Substitutions in a minibinder against a phage Dps protein

An arginine on one of the target's helices marks this site, offering a binder both a positive charge and a long side chain to lie against. The target is a Dps DNA-binding ferritin-like protein from an uncultured Caudovirales phage, and the binder is a helical protein of 90 residues. Every structure and binding outcome described here is computed, not measured.

Target sequence: MEQLQKAAKVAFASEFTFYLKAHFFHWNVEGINFQELHALFDTINSEVYSAIDPFAEKIRALGAYAPGSNSRFSVLSQINDETSVKPAEAMVAELLQDSDNMVKVLKRVYDMAEVAGEHGFSNFLAERMDAHRKHSWQLRATSK

Starting binder sequence: HLSARDKAYLEFAEQSERAAKRLEAQFEEQTGGGPLSEEQEAIEDLLFILRDLIEQLREAVYNGESESWKRTLAQQIANSIRKITALLNQ

A model of the two together, with the target as the first chain:
Amino acid sequence: MEQLQKAAKVAFASEFTFYLKAHFFHWNVEGINFQELHALFDTINSEVYSAIDPFAEKIRALGAYAPGSNSRFSVLSQINDETSVKPAEAMVAELLQDSDNMVKVLKRVYDMAEVAGEHGFSNFLAERMDAHRKHSWQLRATSK
Amino acid sequence: HLSARDKAYLEFAEQSERAAKRLEAQFEEQTGGGPLSEEQEAIEDLLFILRDLIEQLREAVYNGESESWKRTLAQQIANSIRKITALLNQ
């Protein structure tokens, strides 16, 4: 249980970091493809943001406190924070890599939840993996 | 059977595990096994993450996962070691 709780906090912090990066890119994207990328990044950040509260509540249901500070997210996240505005193509490439990585991060927690018999939580994690696979598909198609 | 690149990943995992053990010993020495501050709890979580990443890299090698995923895991291991080292020495 303690290992599952720690892994869940890692994935939660990673989701929040991914959300913030996608939102940051939504605010700052420029170029000939501005309209479509602005909308795509908004769709992605909004979908991930909508999962943050439910994810925190799942952590609470496991018997742990959810992390809720920038310093804790920075320590726990397996998604790197981004501080620089970069060209639109680089934004797409970075979010794509992060989204693919999120699937792997979520899969690890999913496997731990299954071993622990936490099937409601593993179902939620599977839904998060599916959402990120959709994000990865759209980002990959956009990067072609 | 393992490629030269796969053997290099396993050597990196072994080196990283030795580093993890040193960092765990340093953390235990600094905390004395007592109650942890919020920052010390974050370091404990990072030590868990580091051990888990090392196991994931070994599994990825033996399961024949993609080069891209193995490289990502190795980068995450290196990043975790740097984060923990910085936090313990501040």

The arginine is the target's R108, which meets binder residues D52, Q56 and E59 on helix 2. Along the same binder helix, D45 forms salt bridges with target K6 and R72, while L46, F48 and I49 make nonpolar contacts. Helix 3 contributes W69, Q76 and K83. All substitutions are in the binder, and each mutant is built from and compared with the best design so far, the incumbent.

Taken together, E55D, W69Y and K83M appear to disfavor predicted binding. Position 55 still only grazes target R108, and Y69 lies against target K104 as the tryptophan does. M83 touches target V75 but gives up the lysine's hydrogen bond to the backbone of target S74. That loss or the smaller ring at 69 may outweigh a new contact between binder E44 and target K6.

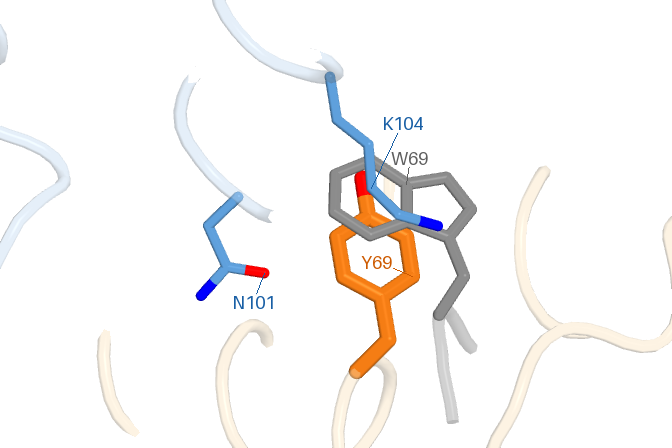
W69Y beside target N101 and K104, with the old side chain in gray, the new one in orange and target residues in blue. In every panel, a dashed line is a polar contact in that particular model; a bond that most other predictions lack is treated as absent in the text.

Under E44Q and N79D, predicted binding is essentially unaffected. Q44 removes a negative charge close to the target's E2 and only brushes target K6, while position 79 has no lasting contact in either form. Relieving the apparent repulsion brings no evident gain, and the starting design remains the incumbent.

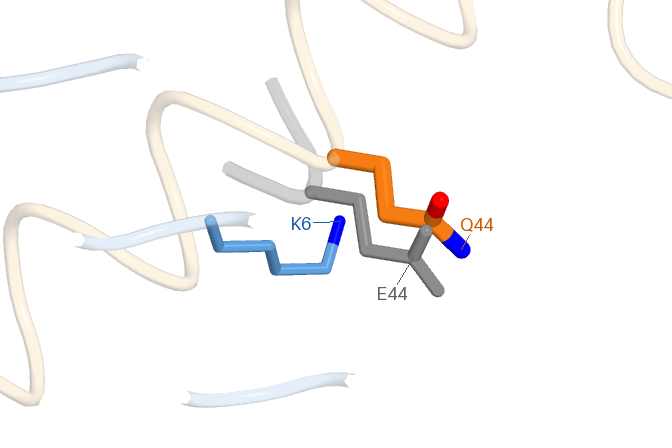
E44Q with target K6.

The I49Q, Q76Y, N79E mutant is predicted to be a weaker binder than the incumbent. It has no reliable placement on the target, so its contacts cannot be read. In the incumbent, I49 rests against target V10 and L76, and Q76 hydrogen-bonds to target Q78. A polar glutamine may suit that nonpolar patch poorly, although the other substitutions could contribute.

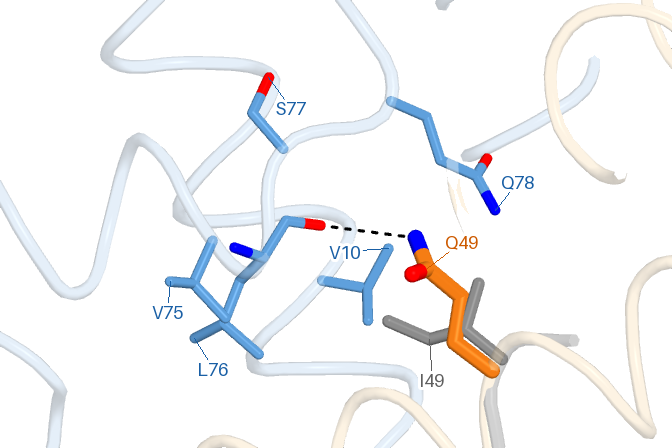
I49Q with target V10, V75, L76, S77 and Q78.

As a pair, F48H and E65D appear to disfavor binding in the model. F48 covers target Q3 and K6, whereas the smaller, more polar histidine makes only slight contact with K6. D65, in a binder loop, gains a salt bridge with target K104. The likeliest reading is that this bridge does not repay the lost ring contact.

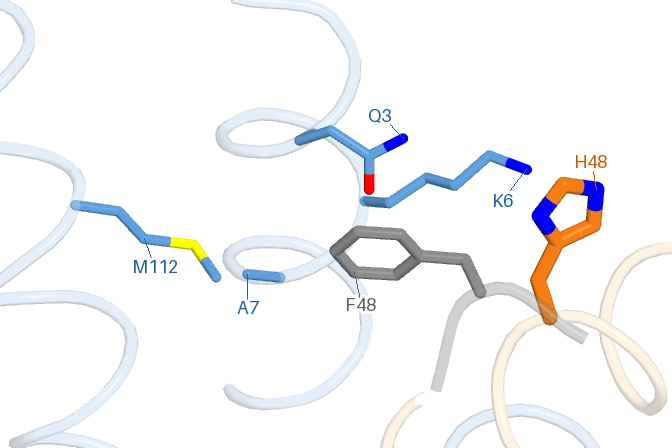
F48H with target Q3, K6, A7 and M112.

Under Q56E and Q76T, predicted binding is far worse. No dependable arrangement of the complex emerges. The pair alters both the glutamine lying along target R108 and the one bonded to target Q78. Threonine may be too short to reach Q78, and E56 would crowd another acid between binder D52 and E59, but the two effects cannot be separated.

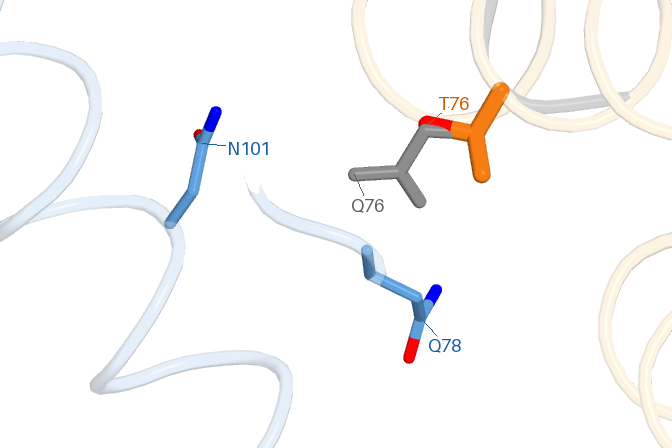
Q76T with target Q78 and N101, the mutant laid onto the earlier design's pose.

The D45R, L46M, Q56L mutant is expected to bind far more weakly than the incumbent. Its position on the target is again uncertain. D45R puts a positive charge where the aspartate pairs with target K6 and R72, making repulsion a plausible cause. The other substitutions also affect contact residues, L46 against target V75 and Q56 against target R108.

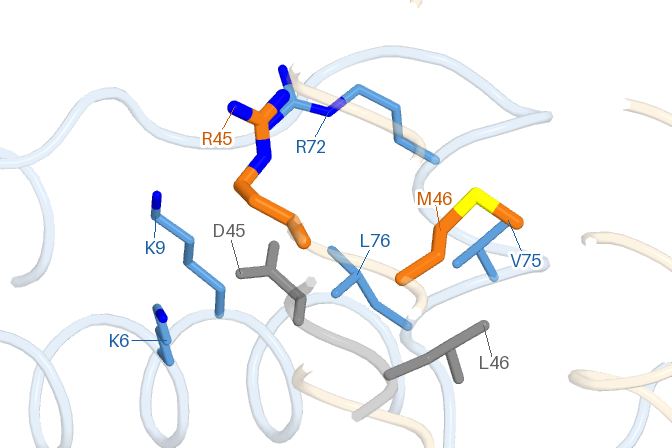
D45R and L46M with target K6, K9, R72, V75 and L76.

In combination, F48Y, Q56E and W69R appear to disfavor predicted binding strongly. The model finds no convincing complex. R69 would set a positive charge beside target K104 in place of a broad ring, and Y48 adds a hydroxyl to the ring that covers target Q3 and K6. Q56E recurs in a large decline, which makes it suspect without isolating it.

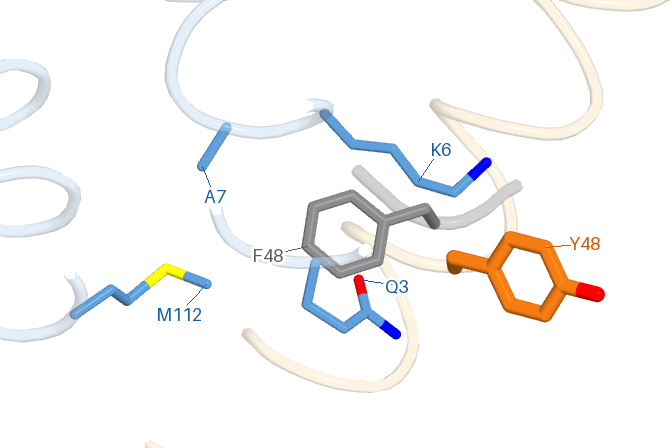
F48Y with target Q3, K6, A7 and M112.

Under T72S and N79Y, modelled binding is worse. Binder T72 only skims target Q97 and N101, and the serine skims target Q78 instead. Y79 adds a marginal contact with target S74. These peripheral changes do not explain the decline.

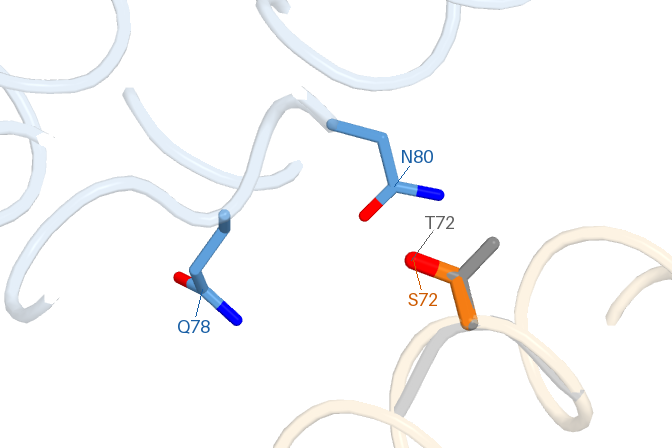
T72S with target Q78 and N80, the old binder laid onto the new pose.

The Q76W, S80A mutant is predicted to be a far stronger binder than the incumbent, and replaces it. In place of the glutamine's hydrogen bond to target Q78, W76 bonds to that residue's backbone and lays its ring against target Q78, N101 and V105. Tryptophan suits such a mixed surface because it combines a broad nonpolar face with an NH donor. Position 80 makes no lasting contact before or after, so W76 is the likelier source of the gain, though it is not tested alone.

Elsewhere, binder D45 gains a salt bridge with target K9, binder K83 bonds to the backbone of target V75, and binder L87 settles against the same valine. Binder I49 loses contact with target L76.

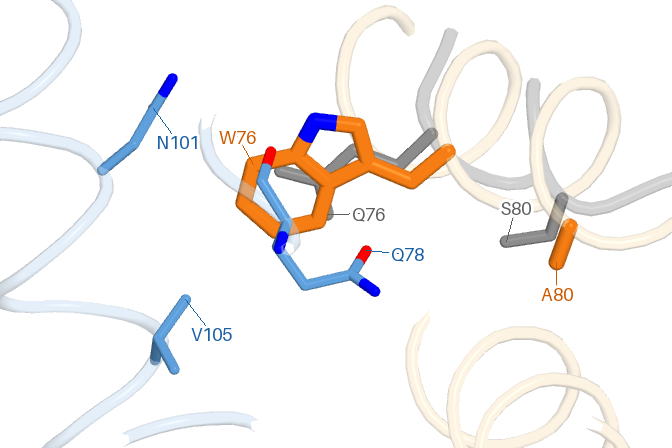
Q76W and S80A with target Q78, N101 and V105.

Taken as a set, S37D, A42F and I49W appear to favor predicted binding, and this mutant becomes the incumbent. Where I49 reaches only target V10, W49 spans target A7, V10, Q78 and R108 and hydrogen-bonds to Q78, again using both features of tryptophan. F42 extends the alanine's contact with target R72 to V75 and L76, while D37 stays clear of the target in a loop.

Binder L46 gains contact with target L76. Against this, binder D45 loses its bridge to target R72, and binder K83 and L87 lose contacts with target S77 and V75, respectively. Either new ring could account for the net improvement.

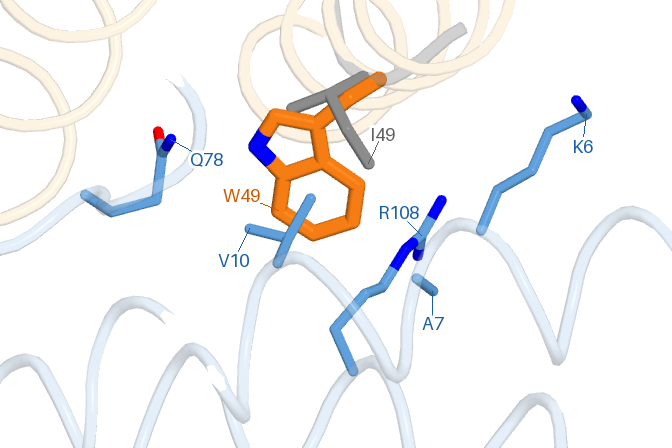
I49W with target K6, A7, V10, Q78 and R108.

Under Q56G and L87Y, predicted binding is far worse. Glycine removes the side chain that lies along target R108, and the salt bridge from binder E55 to that arginine disappears. Y87 loses the leucine's faint contact with target V75. New interactions, including a bridge from binder E38 to target R72, do not compensate. Lost support for R108 is a plausible cause, and glycine may also loosen helix 2.

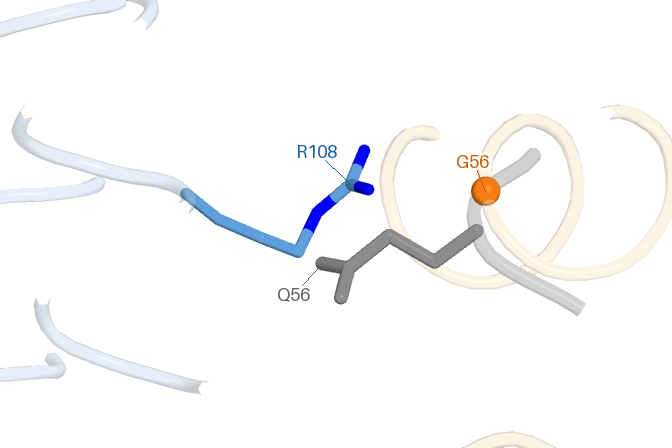
Q56G with target R108.

The Y9F, S68A, T72S mutant is a weaker binder than the incumbent in the prediction. Binder position 9 lies off the interface, A68 loses a slight contact with target Q97, and S72 brushes target N80 instead of N101. Contacts along helix 2 shift in both directions and give no clear explanation. T72S has now accompanied a decline twice, never alone.

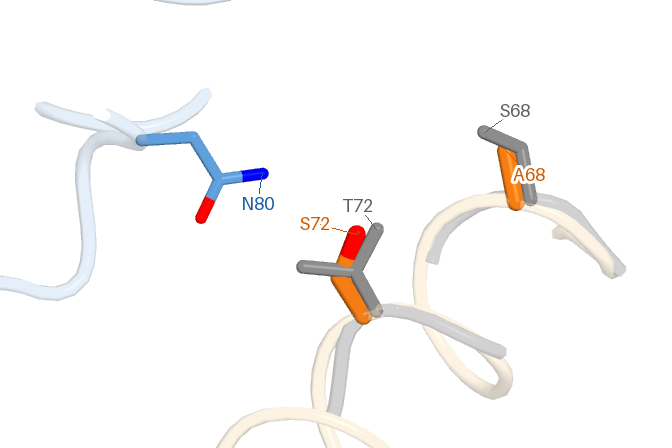
T72S and S68A with target N80, the old binder laid onto the new pose.

Together, D45Q, Q56E and W76N appear to disfavor computed binding strongly. The binder cannot be placed with any certainty. Q45 lacks the charge that pairs with target K6 and K9, and N76 lacks the ring that covers target Q78, N101 and V105. With Q56E also present, the loss cannot be assigned to any one substitution.

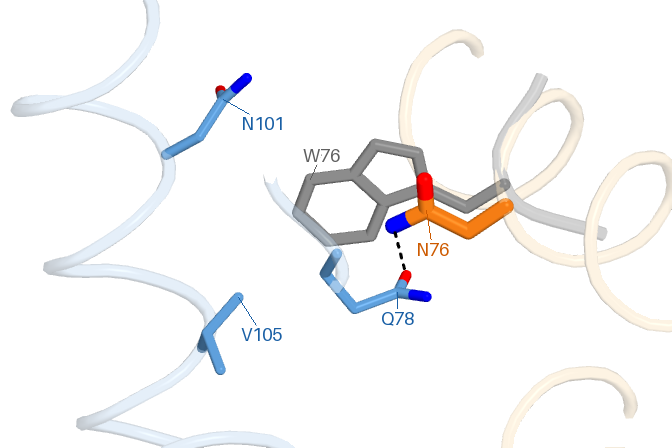
W76N with target Q78, N101 and V105.

Under E39D and W69R, expected binding is far worse. No trustworthy complex is obtained. In the incumbent, E39 forms a salt bridge with target R72, which the shorter aspartate may not reach. W69R again trades a ring for a like charge beside target K104. Its presence in two large declines, and that of W69Y in a smaller one, suggests that tryptophan suits this position.

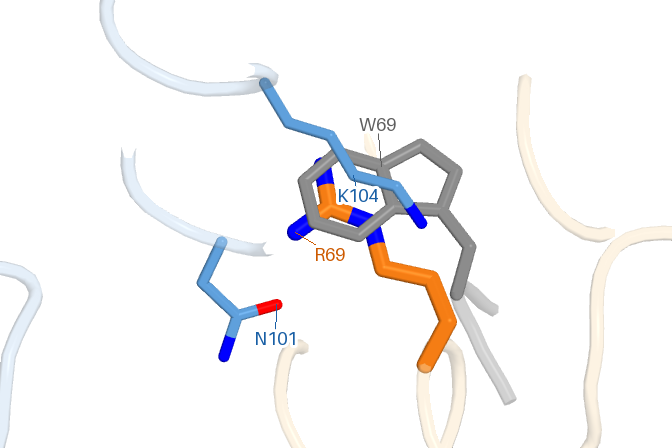
W69R with target N101 and K104.

The F42A, E55L mutant is predicted to be a stronger binder than the incumbent, and takes its place. Both substitutions give up contacts: A42 keeps only target V75, losing R72 and L76, and L55 trades a salt bridge with target R108 for a glancing touch. Binder L46 also leaves target L76. However, binder D45 now lies against target K6, binder K83 regains its bond to the backbone of target S77, and binder L87 returns to target V75.

The smaller residue at 42 may let the helices seat better, or leucine may stabilize helix 2. Since the phenylalanine proves dispensable, W49 is the likelier source of the earlier improvement.

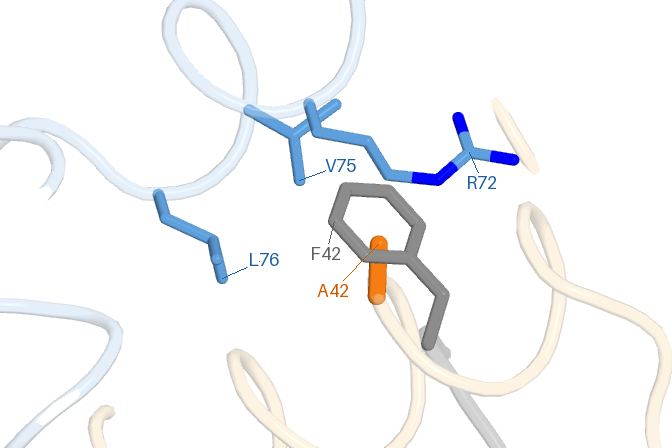
F42A with target R72, V75 and L76.

As a pair, E39R and I54T appear to be binding-neutral in the model, and neither is kept. Neither position holds a lasting contact before or after. E39 no longer bridges to target R72 in this incumbent, which may explain why reversing its charge is tolerated.

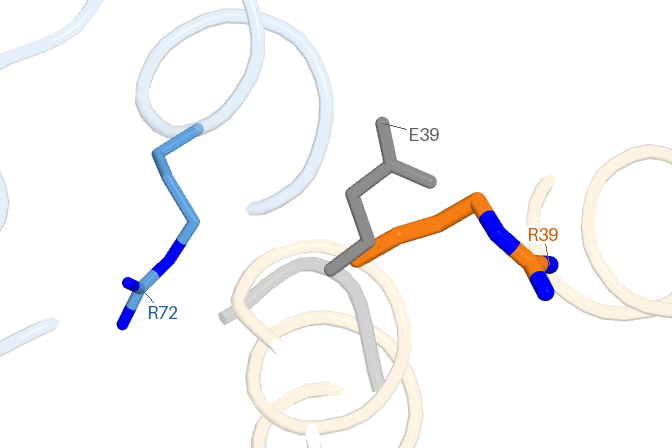
E39R with target R72.

The best design overall is the F42A, E55L mutant, which differs from the start by S37D, I49W, E55L, Q76W and S80A. Its predicted binding is far better than that of the starting design, and its interface is modelled with confidence.

Final binder sequence: HLSARDKAYLEFAEQSERAAKRLEAQFEEQTGGGPLDEEQEAIEDLLFWLRDLILQLREAVYNGESESWKRTLAQWIANAIRKITALLNQ

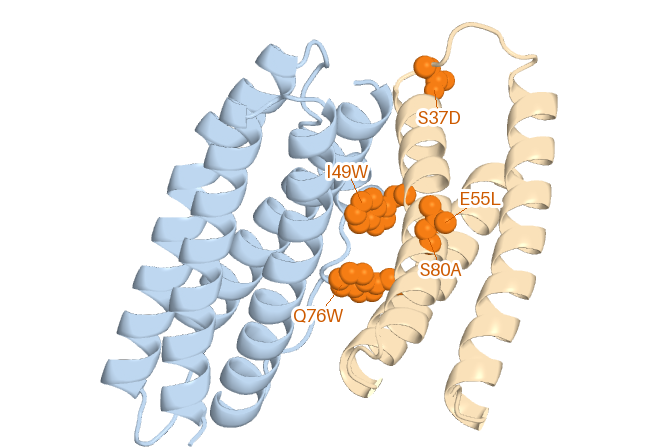
The whole final complex, with the target in pale blue, the binder in pale orange and side chains that differ from the start as orange spheres.

For this target, the predictions favor large rings that also donate a hydrogen bond on either side of its Q78: binder W49 toward target A7, V10 and R108, and binder W76 toward target N101 and V105. They favor keeping binder F48 against target Q3, K6 and M112, and binder W69 against target K104. The target's basic residues call for well-placed acids, with binder E44 and D45 at K6, D45 also at K9, and D52 and E59 at R108, alongside a neutral Q56. Target V75 takes nonpolar contact from binder A42, L46 and L87, while binder K83 bonds to the surrounding backbone.

The predictions argue against positive charge at binder positions 45 and 69, small polar residues at 48, 49 and 76, and replacing Q56, since glutamate, leucine and glycine there all accompany large declines. Extra bulk at 42 and a salt bridge from 55 appear unnecessary. Because every mutant combines substitutions, these preferences remain inferences about individual positions.